User: The target is the N(2)-fixation sustaining protein CowN from Oceanospirillales.

Target sequence: MTAAKVDRYITFCGLYCDDKADELIDRLETSLKDTEKSGEQWVGYFNRKRQEQAKMQQDNLHFVGSQINTLAAYFEHVEDEHSLELLWDIEEQCC

Starting minibinder: SRLKRLYHFLKQDLKDTGEAFEIIAAQGGSAKARRSHRRLEARYARRKAIFDAIKPEYVRRFGQ

Folding the sequences together gives this model.
Amino acid sequence: MTAAKVDRYITFCGLYCDDKADELIDRLETSLKDTEKSGEQWVGYFNRKRQEQAKMQQDNLHFVGSQINTLAAYFEHVEDEHSLELLWDIEEQCC
Amino acid sequence: SRLKRLYHFLKQDLKDTGEAFEIIAAQGGSAKARRSHRRLEARYARRKAIFDAIKPEYVRRFGQ
């Protein structure tokens, strides 16, 4: 086993963090399209935050890290357990 | 500096969490809403404690 292969095993969680954040944001955007389930206040909040993210050219991993508490509250509201599990995985392994 | 970045991150995080409290309050008093509020409150308190702990050094170094 080369040193590169050992490093790969140690850092694989870090290598997937951007992919996980991208998945979470895709799930968020899809969920927000259901305005009745989400509610106008959550839709307005995240639409504004996503616009701010775009203006500052912030990547999705940094966005998720900055919004962990609000994302948790939102995904609990819409009862999306998969997105909650993904969020906690990102917090534990990437932040 | 790391202190300046942490200060501004926590300040914004506390503000955003405050908005989330208001949105949850509008959802009513269901058991789900109360559970979300308690978890959010615990996380807010942790972030607030850190913010309060670093604020004096931030003010000393940067004046606000």
């Amino acid at each position: 086993m080369t040193a590169a292969k050992v490093d790969r095993y140690i850092t694989f969680c870090g290598l997937y963090c951007d992919d996980k954040a991208d998945e979470l944001i895709d799930r968020l955007e899809t969920s927000l399209k259901d305005t009745e389930k989400s509610g106008e206040q959550w839709v307005g909040y995240f639409n504004r935050k996503r616009q701010e993210q775009a203006k500052m050219q912030q990547d999705n991993l940094h966005f998720v890290g900055s919004q962990i508490n609000t994302l948790a509250a939102y995904f609990e509201h819409v009862e999306d357990e998969h997105s909650l599990e993904l969020l906690w995985d990102i917090e534990e392994q990437c932040c | 500096s790391r202190l300046k970045r942490l200060y501004h991150f926590l300040k914004q995080d506390l503000k955003d969490t405050g908005e989330a409290f208001e949105i949850i309050a509008a959802q009513g008093g269901s058991a789900k809403a109360r559970r979300s509020h308690r978890r959010l409150e615990a996380r807010y308190a942790r972030r607030k404690a850190i913010f309060d702990a670093i604020k004096p050094e931030y003010v000393r170094r940067f004046g606000q």

Every structure here, and every gain, loss or lack of change, is computed rather than measured.

What does D13I+R43N do to the binder in the first round?

Expert: The pair is predicted to weaken binding greatly. Binder Arg43 lies against target Trp88 and forms a salt bridge with Glu91; the shorter, neutral Asn43 loses both, keeping only the contact and hydrogen bond with target Asn69. Ile13 rests on target Ser66, which Asp13 only grazes. Losing arginine's reach and charge may matter, but the two swaps cannot be separated. The starting design remains the current lead.

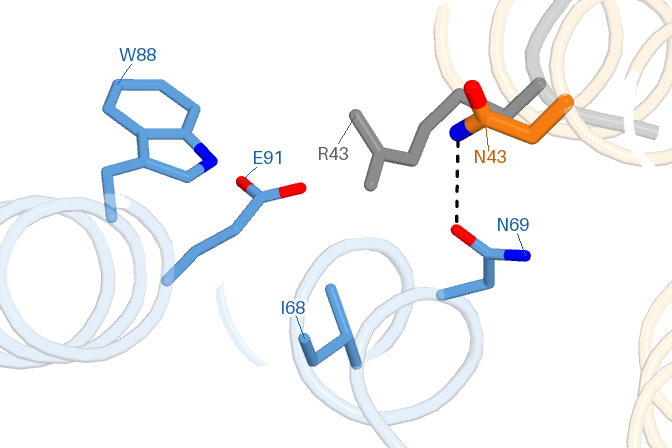
R43N beside target Asn69, Trp88 and Glu91, with the old side chain gray, the new one orange and target residues blue. These views use one predicted model apiece and draw its polar contacts as dashes; some don't hold up in repeat predictions, and the text doesn't count them.

User: What about I23F+R43L?

Expert: This is predicted to be very damaging. In the current lead, Ile23 on the first helix nestles against target Gln41, Trp42 and Tyr45, while Arg43 on the second supplies a charge that leucine lacks. The variant cannot be placed reliably on the target, so its new contacts are unknown.

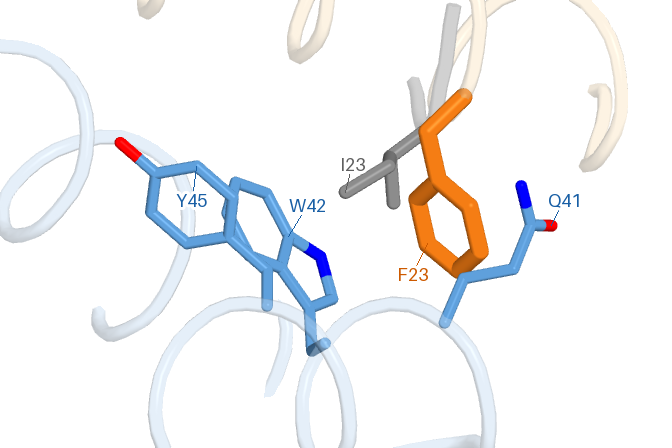
I23F near target Gln41, Trp42 and Tyr45, with the variant overlaid on the earlier pose.

User: How does Q27R+K32T fare?

Expert: Binding is predicted to weaken sharply. Binder Gln27 hydrogen-bonds to target Trp42 and His77, and binder Lys32 reaches the backbone of His77 and the charge of Glu79. Disturbing this polar patch is a plausible cause, though the variant has no dependable modelled position to confirm it.

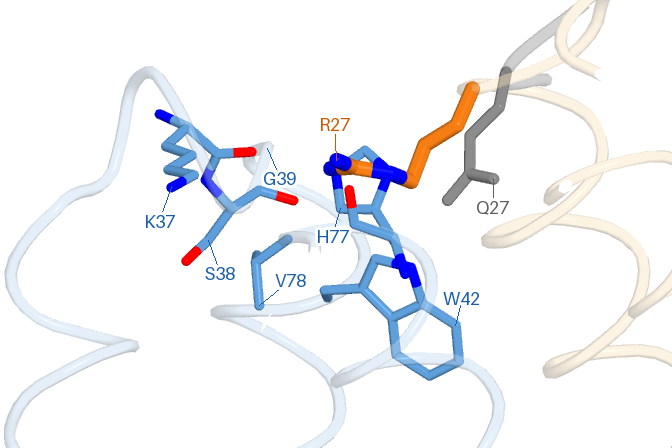
Q27R near target Ser38, Trp42 and His77, with the variant overlaid on the earlier pose.

User: And I23E+R43K?

Expert: It is predicted to be highly damaging, and the binder sits differently. Glu23 contacts target Tyr45 and Thr70, giving up Gln41 and Trp42. Lys43 hydrogen-bonds to the backbone of target Gly65 in place of arginine's contacts with Asn69, Trp88 and Glu91. A carboxylate may suit the aromatic patch poorly, but with two swaps and a changed pose, the cause is uncertain.

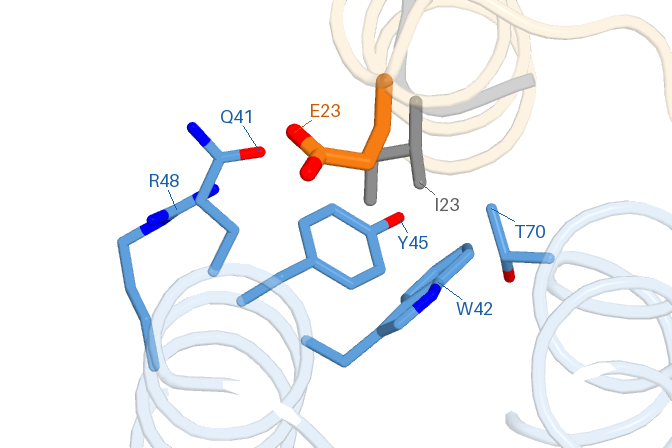
I23E among target Trp42, Tyr45 and Thr70, with the old binder overlaid on the new pose.

User: What happens with G18P+I24M?

Expert: These swaps are predicted to strengthen binding, and both enter the current lead. Their own contacts do not explain why: binder position 18 has no stable target partner either way, and Met24, like Ile24, only brushes target Trp42 and Ala73. Elsewhere, binder Phe9 moves from target Ser66 to His62, Gly65 and Cys95, and binder Gln27 loses its hydrogen bond to target His77. Proline can bend a helix, so a subtle repositioning is conceivable, but neither swap is tested alone.

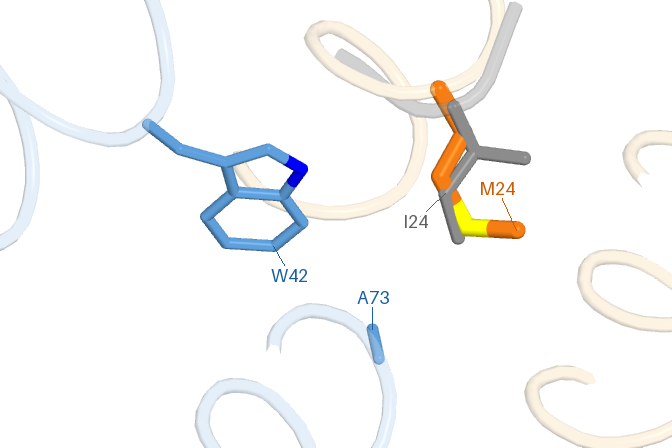
I24M beside target Trp42 and Ala73.

User: What does D16H do on that background?

Expert: It is predicted to weaken binding. Binder Asp16 makes a salt bridge with target Lys49 and a hydrogen bond with Gln67. Histidine touches both and keeps the hydrogen bond, but loses the charge pairing. Binder Asp13 also loses contacts with target Ser66 and Gln67. New interactions, including a bridge from binder Glu19 to Lys49, apparently fail to compensate.

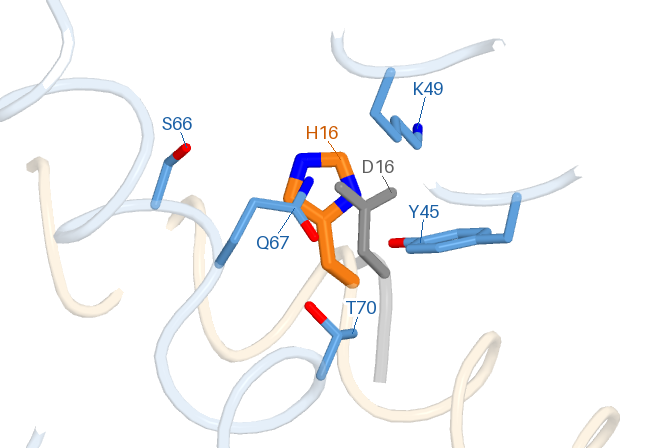
D16H near target Lys49, Ser66 and Gln67.

User: How about R39Y?

Expert: The swap is predicted to be damaging. Binder Arg39 only skims target Glu76 in the current lead, whereas Tyr39 gains a hydrogen bond to target Trp88. However, binder Arg43 comes off that tryptophan, and binder Lys32 loses its packing against target His77 and its salt bridge to Glu79. The new bond seems to cost more than it brings.

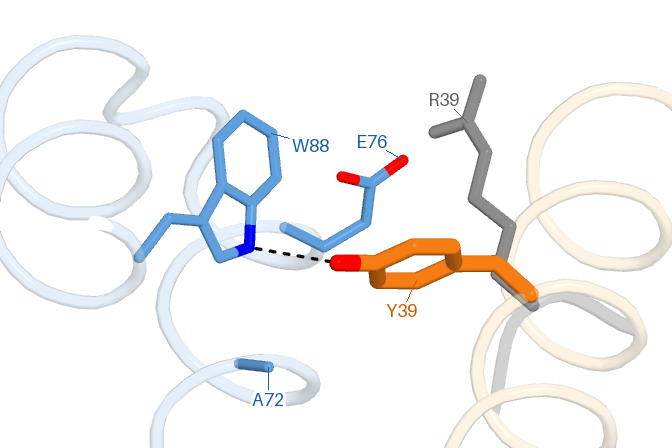
R39Y near target Ala72, Glu76 and Trp88.

User: What comes of A20V?

Expert: Valine here is predicted to weaken binding. Binder Ala20 sits against target Thr70, and Val20 adds Trp42 and Tyr45. Meanwhile, packing is lost between binder Thr17 and target Asn69, and between binder Lys32 and target His77. The branched side chain may be too bulky for this spot, and it also favors a helix less than alanine does.

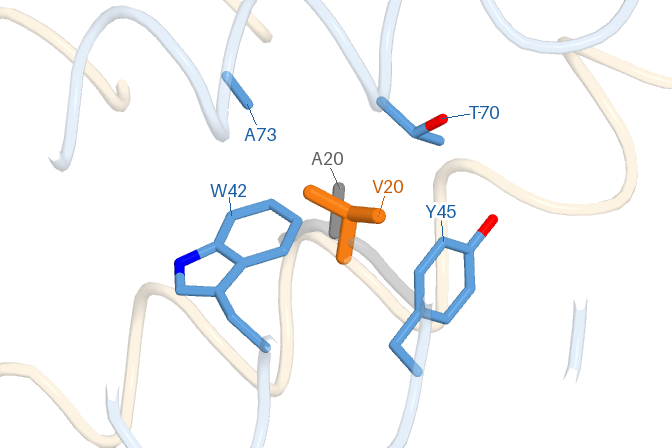
A20V among target Trp42, Tyr45 and Thr70.

User: And the round with R2Y+Y44E?

Expert: Both together are predicted to be tolerated, with binding about unchanged. Tyr2 settles against target Cys95, which Arg2 hardly reaches, and binder position 44 stays at the fringe of target Asn69. These sites look peripheral, and neither swap is carried forward.

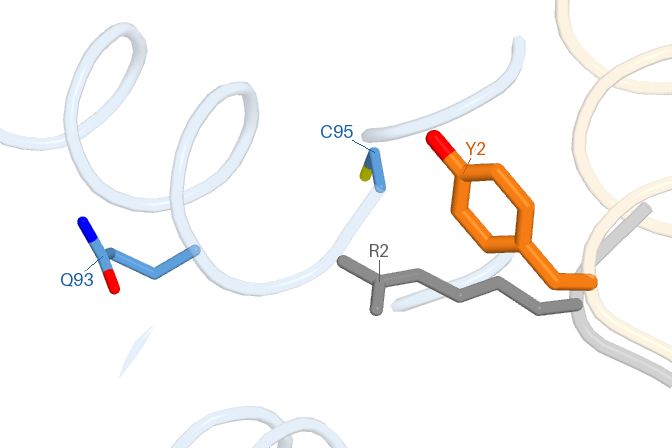
R2Y near target Gln93 and Cys95.

User: What is the effect of D16A?

Expert: It is predicted to be damaging. Alanine gives up both the salt bridge to target Lys49 and the hydrogen bond to Gln67, leaving only glancing contacts. Binder Glu19 again pairs with Lys49 without rescuing the design. Together with histidine, this suggests that the negative charge is useful at position 16 itself.

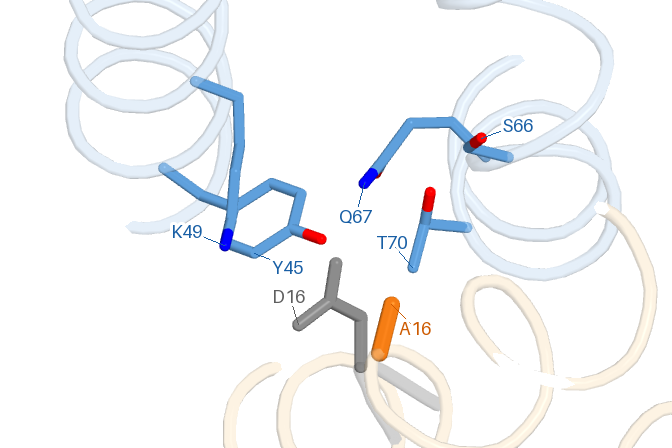
D16A near target Tyr45, Lys49 and Gln67.

User: What about D16I+R47K?

Expert: This combination is predicted to weaken binding severely. Ile16 lies against target Gln67 and Thr70 but cannot make aspartate's polar bonds, and binder Asp13 loses contacts with target Ser66 and Gln67. Lys47 keeps arginine's salt bridge to target Glu91 while shifting from Ile68 to Asn69. The result fits the other losses of Asp16, although the lysine's share is unknown.

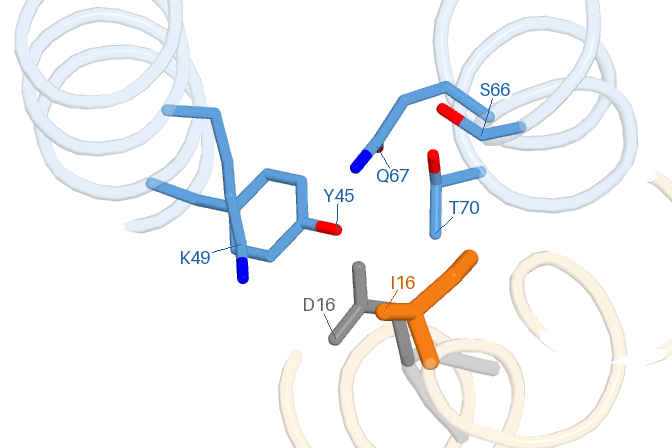
D16I near target Lys49, Gln67 and Thr70.

User: How does D13V turn out?

Expert: It is predicted to be very damaging. In the current lead, Asp13 fits closely along target Ser66 through Asn69. It hydrogen-bonds to the backbone of Ile68 and Asn69, and its own backbone bonds to that of Ser66. Valine retains only packing against Ser66, and binder Phe9 loses target His62. A nonpolar side chain cannot accept hydrogen bonds, which probably explains much of the loss.

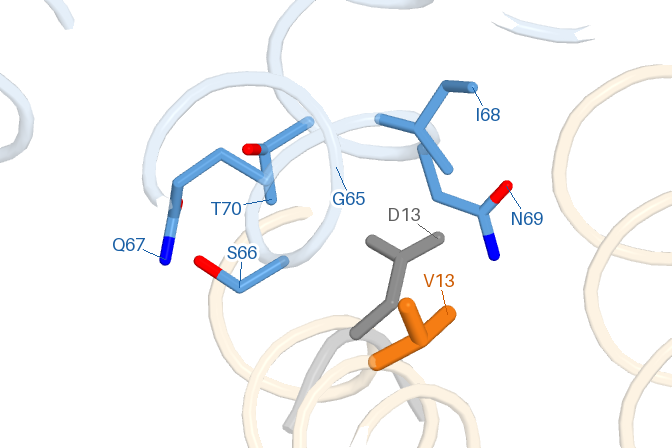
D13V beside target Ser66, Gln67, Ile68 and Asn69.

User: What does Q12L+K32S do?

Expert: The pair is predicted to weaken binding. Leu12 touches target Ser66 as Gln12 does, but the short Ser32 loses all of lysine's contacts with target His77 and Glu79. Binder Lys15 also ends up near target Lys49, bringing like charges together. Either effect could contribute, and neither swap is isolated.

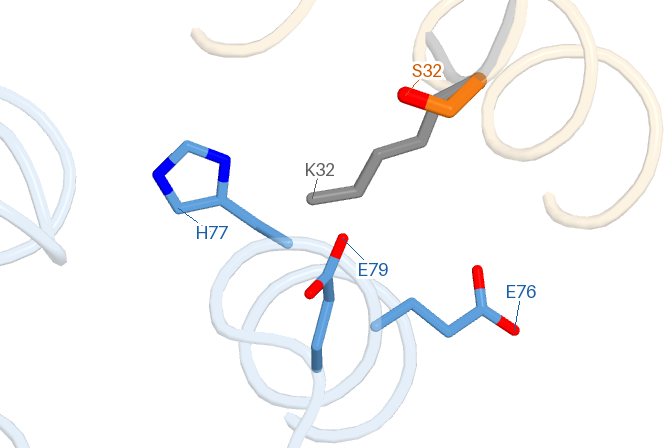
K32S near target Glu76, His77 and Glu79.

User: And D13E?

Expert: Binding is predicted to weaken greatly, even though the charge is preserved. Glu13 hydrogen-bonds to target Asn69 but loses aspartate's close fit along the backbone. Farther away, binder Lys32 loses contacts with target His77 and Glu79, while binder Met24 and Gln27 gain some. Considering valine too, this site appears to need both a carboxylate and a short reach.

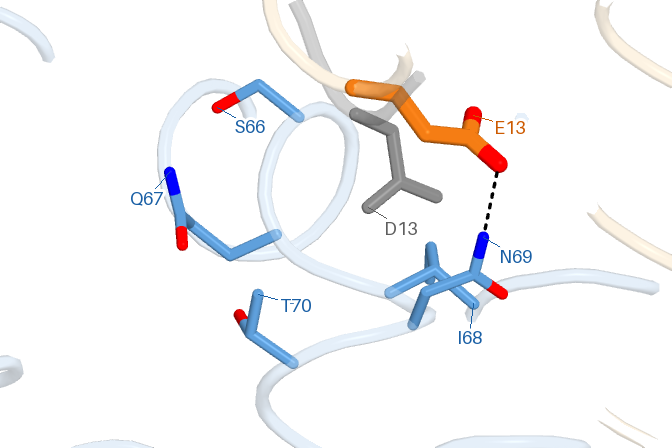
D13E beside target Ser66, Gln67, Ile68 and Asn69.

User: What happens with F9D?

Expert: This swap is predicted to be advantageous, and it joins G18P+I24M in the current lead. Binder Phe9 lies against target His62, Gly65 and Cys95; Asp9 instead hydrogen-bonds to His62 and touches Gly65 and Ser66. Binder Arg47 gains a hydrogen bond to the backbone of target Gly65, though binder Lys32 loses its packing against target His77. A small polar group may match the histidine better and leave room for the arginine.

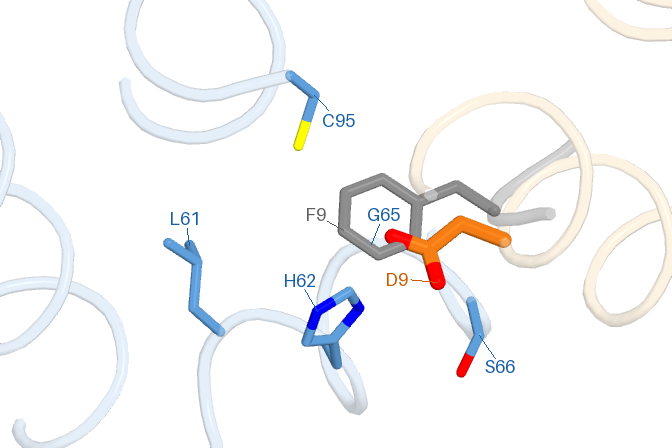
F9D near target His62, Gly65, Ser66 and Cys95.

User: How does S36A fare?

Expert: It is predicted to be tolerated, with essentially no change. Serine and alanine at this binder position both make only faint contact with target Glu76, so the hydroxyl seems to add little. The current lead keeps Ser36.

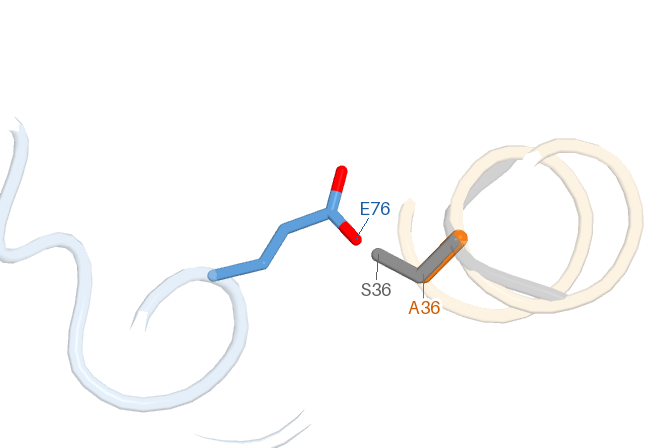
S36A beside target Glu76.

User: What about Q27Y+R47N?

Expert: These swaps are predicted to be strongly damaging. Gln27 is only loosely engaged in the current lead, whereas Tyr27 contacts target Gly39, Gln41, Trp42 and His77 and hydrogen-bonds to the backbone of Glu40 and Gln41. Asn47, however, loses arginine's hold on target Gly65, Ile68 and Glu91, and binder Asp13 loses packing against target Gln67 and Ile68. Those losses plausibly outweigh the added contacts, though tyrosine may carry its own cost.

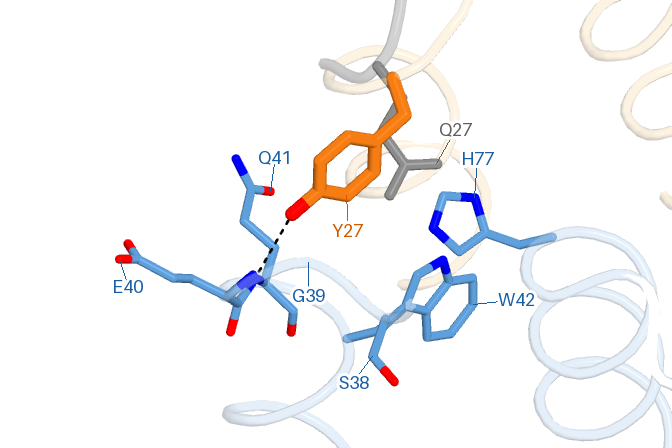
Q27Y among target Gly39, Glu40, Gln41, Trp42 and His77.

User: Which design comes out best overall?

Expert: The one carrying F9D+G18P+I24M. Together these swaps are predicted to strengthen binding greatly over the start, and the interface is modelled with confidence.

Final sequence: SRLKRLYHDLKQDLKDTPEAFEIMAAQGGSAKARRSHRRLEARYARRKAIFDAIKPEYVRRFGQ

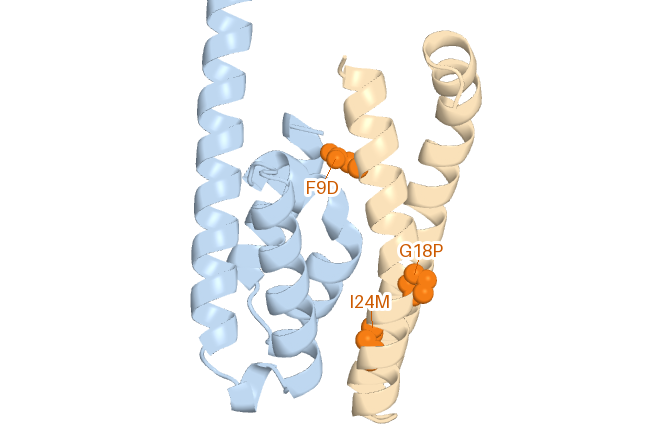
The whole final complex, with the target pale blue, the binder pale orange and side chains that differ from the start as orange spheres.

User: What does this target want from a binder?

Expert: The predictions favor short acidic side chains along the binder's first helix: Asp9 facing target His62, Asp13 against the backbone of target Ile68 and Asn69, and Asp16 pairing with target Lys49 and Gln67. Single swaps support each, with Asp13 appearing especially sensitive. They also favor a small Ala20 over valine against target Thr70.

Paired swaps give less certain support to a hydrophobic Ile23 on target Trp42 and Tyr45, and to long, positive side chains on the second helix: Lys32 at target His77 and Glu79, Arg43 at target Trp88, and Arg47 at target Gly65 and Glu91. Binder Pro18 and Met24 are favored together despite little direct contact.

The predictions argue against lengthening Asp13 or making it nonpolar, removing the charge of Asp16, shortening those basic side chains, or adding bulk that gains a local contact while disturbing others.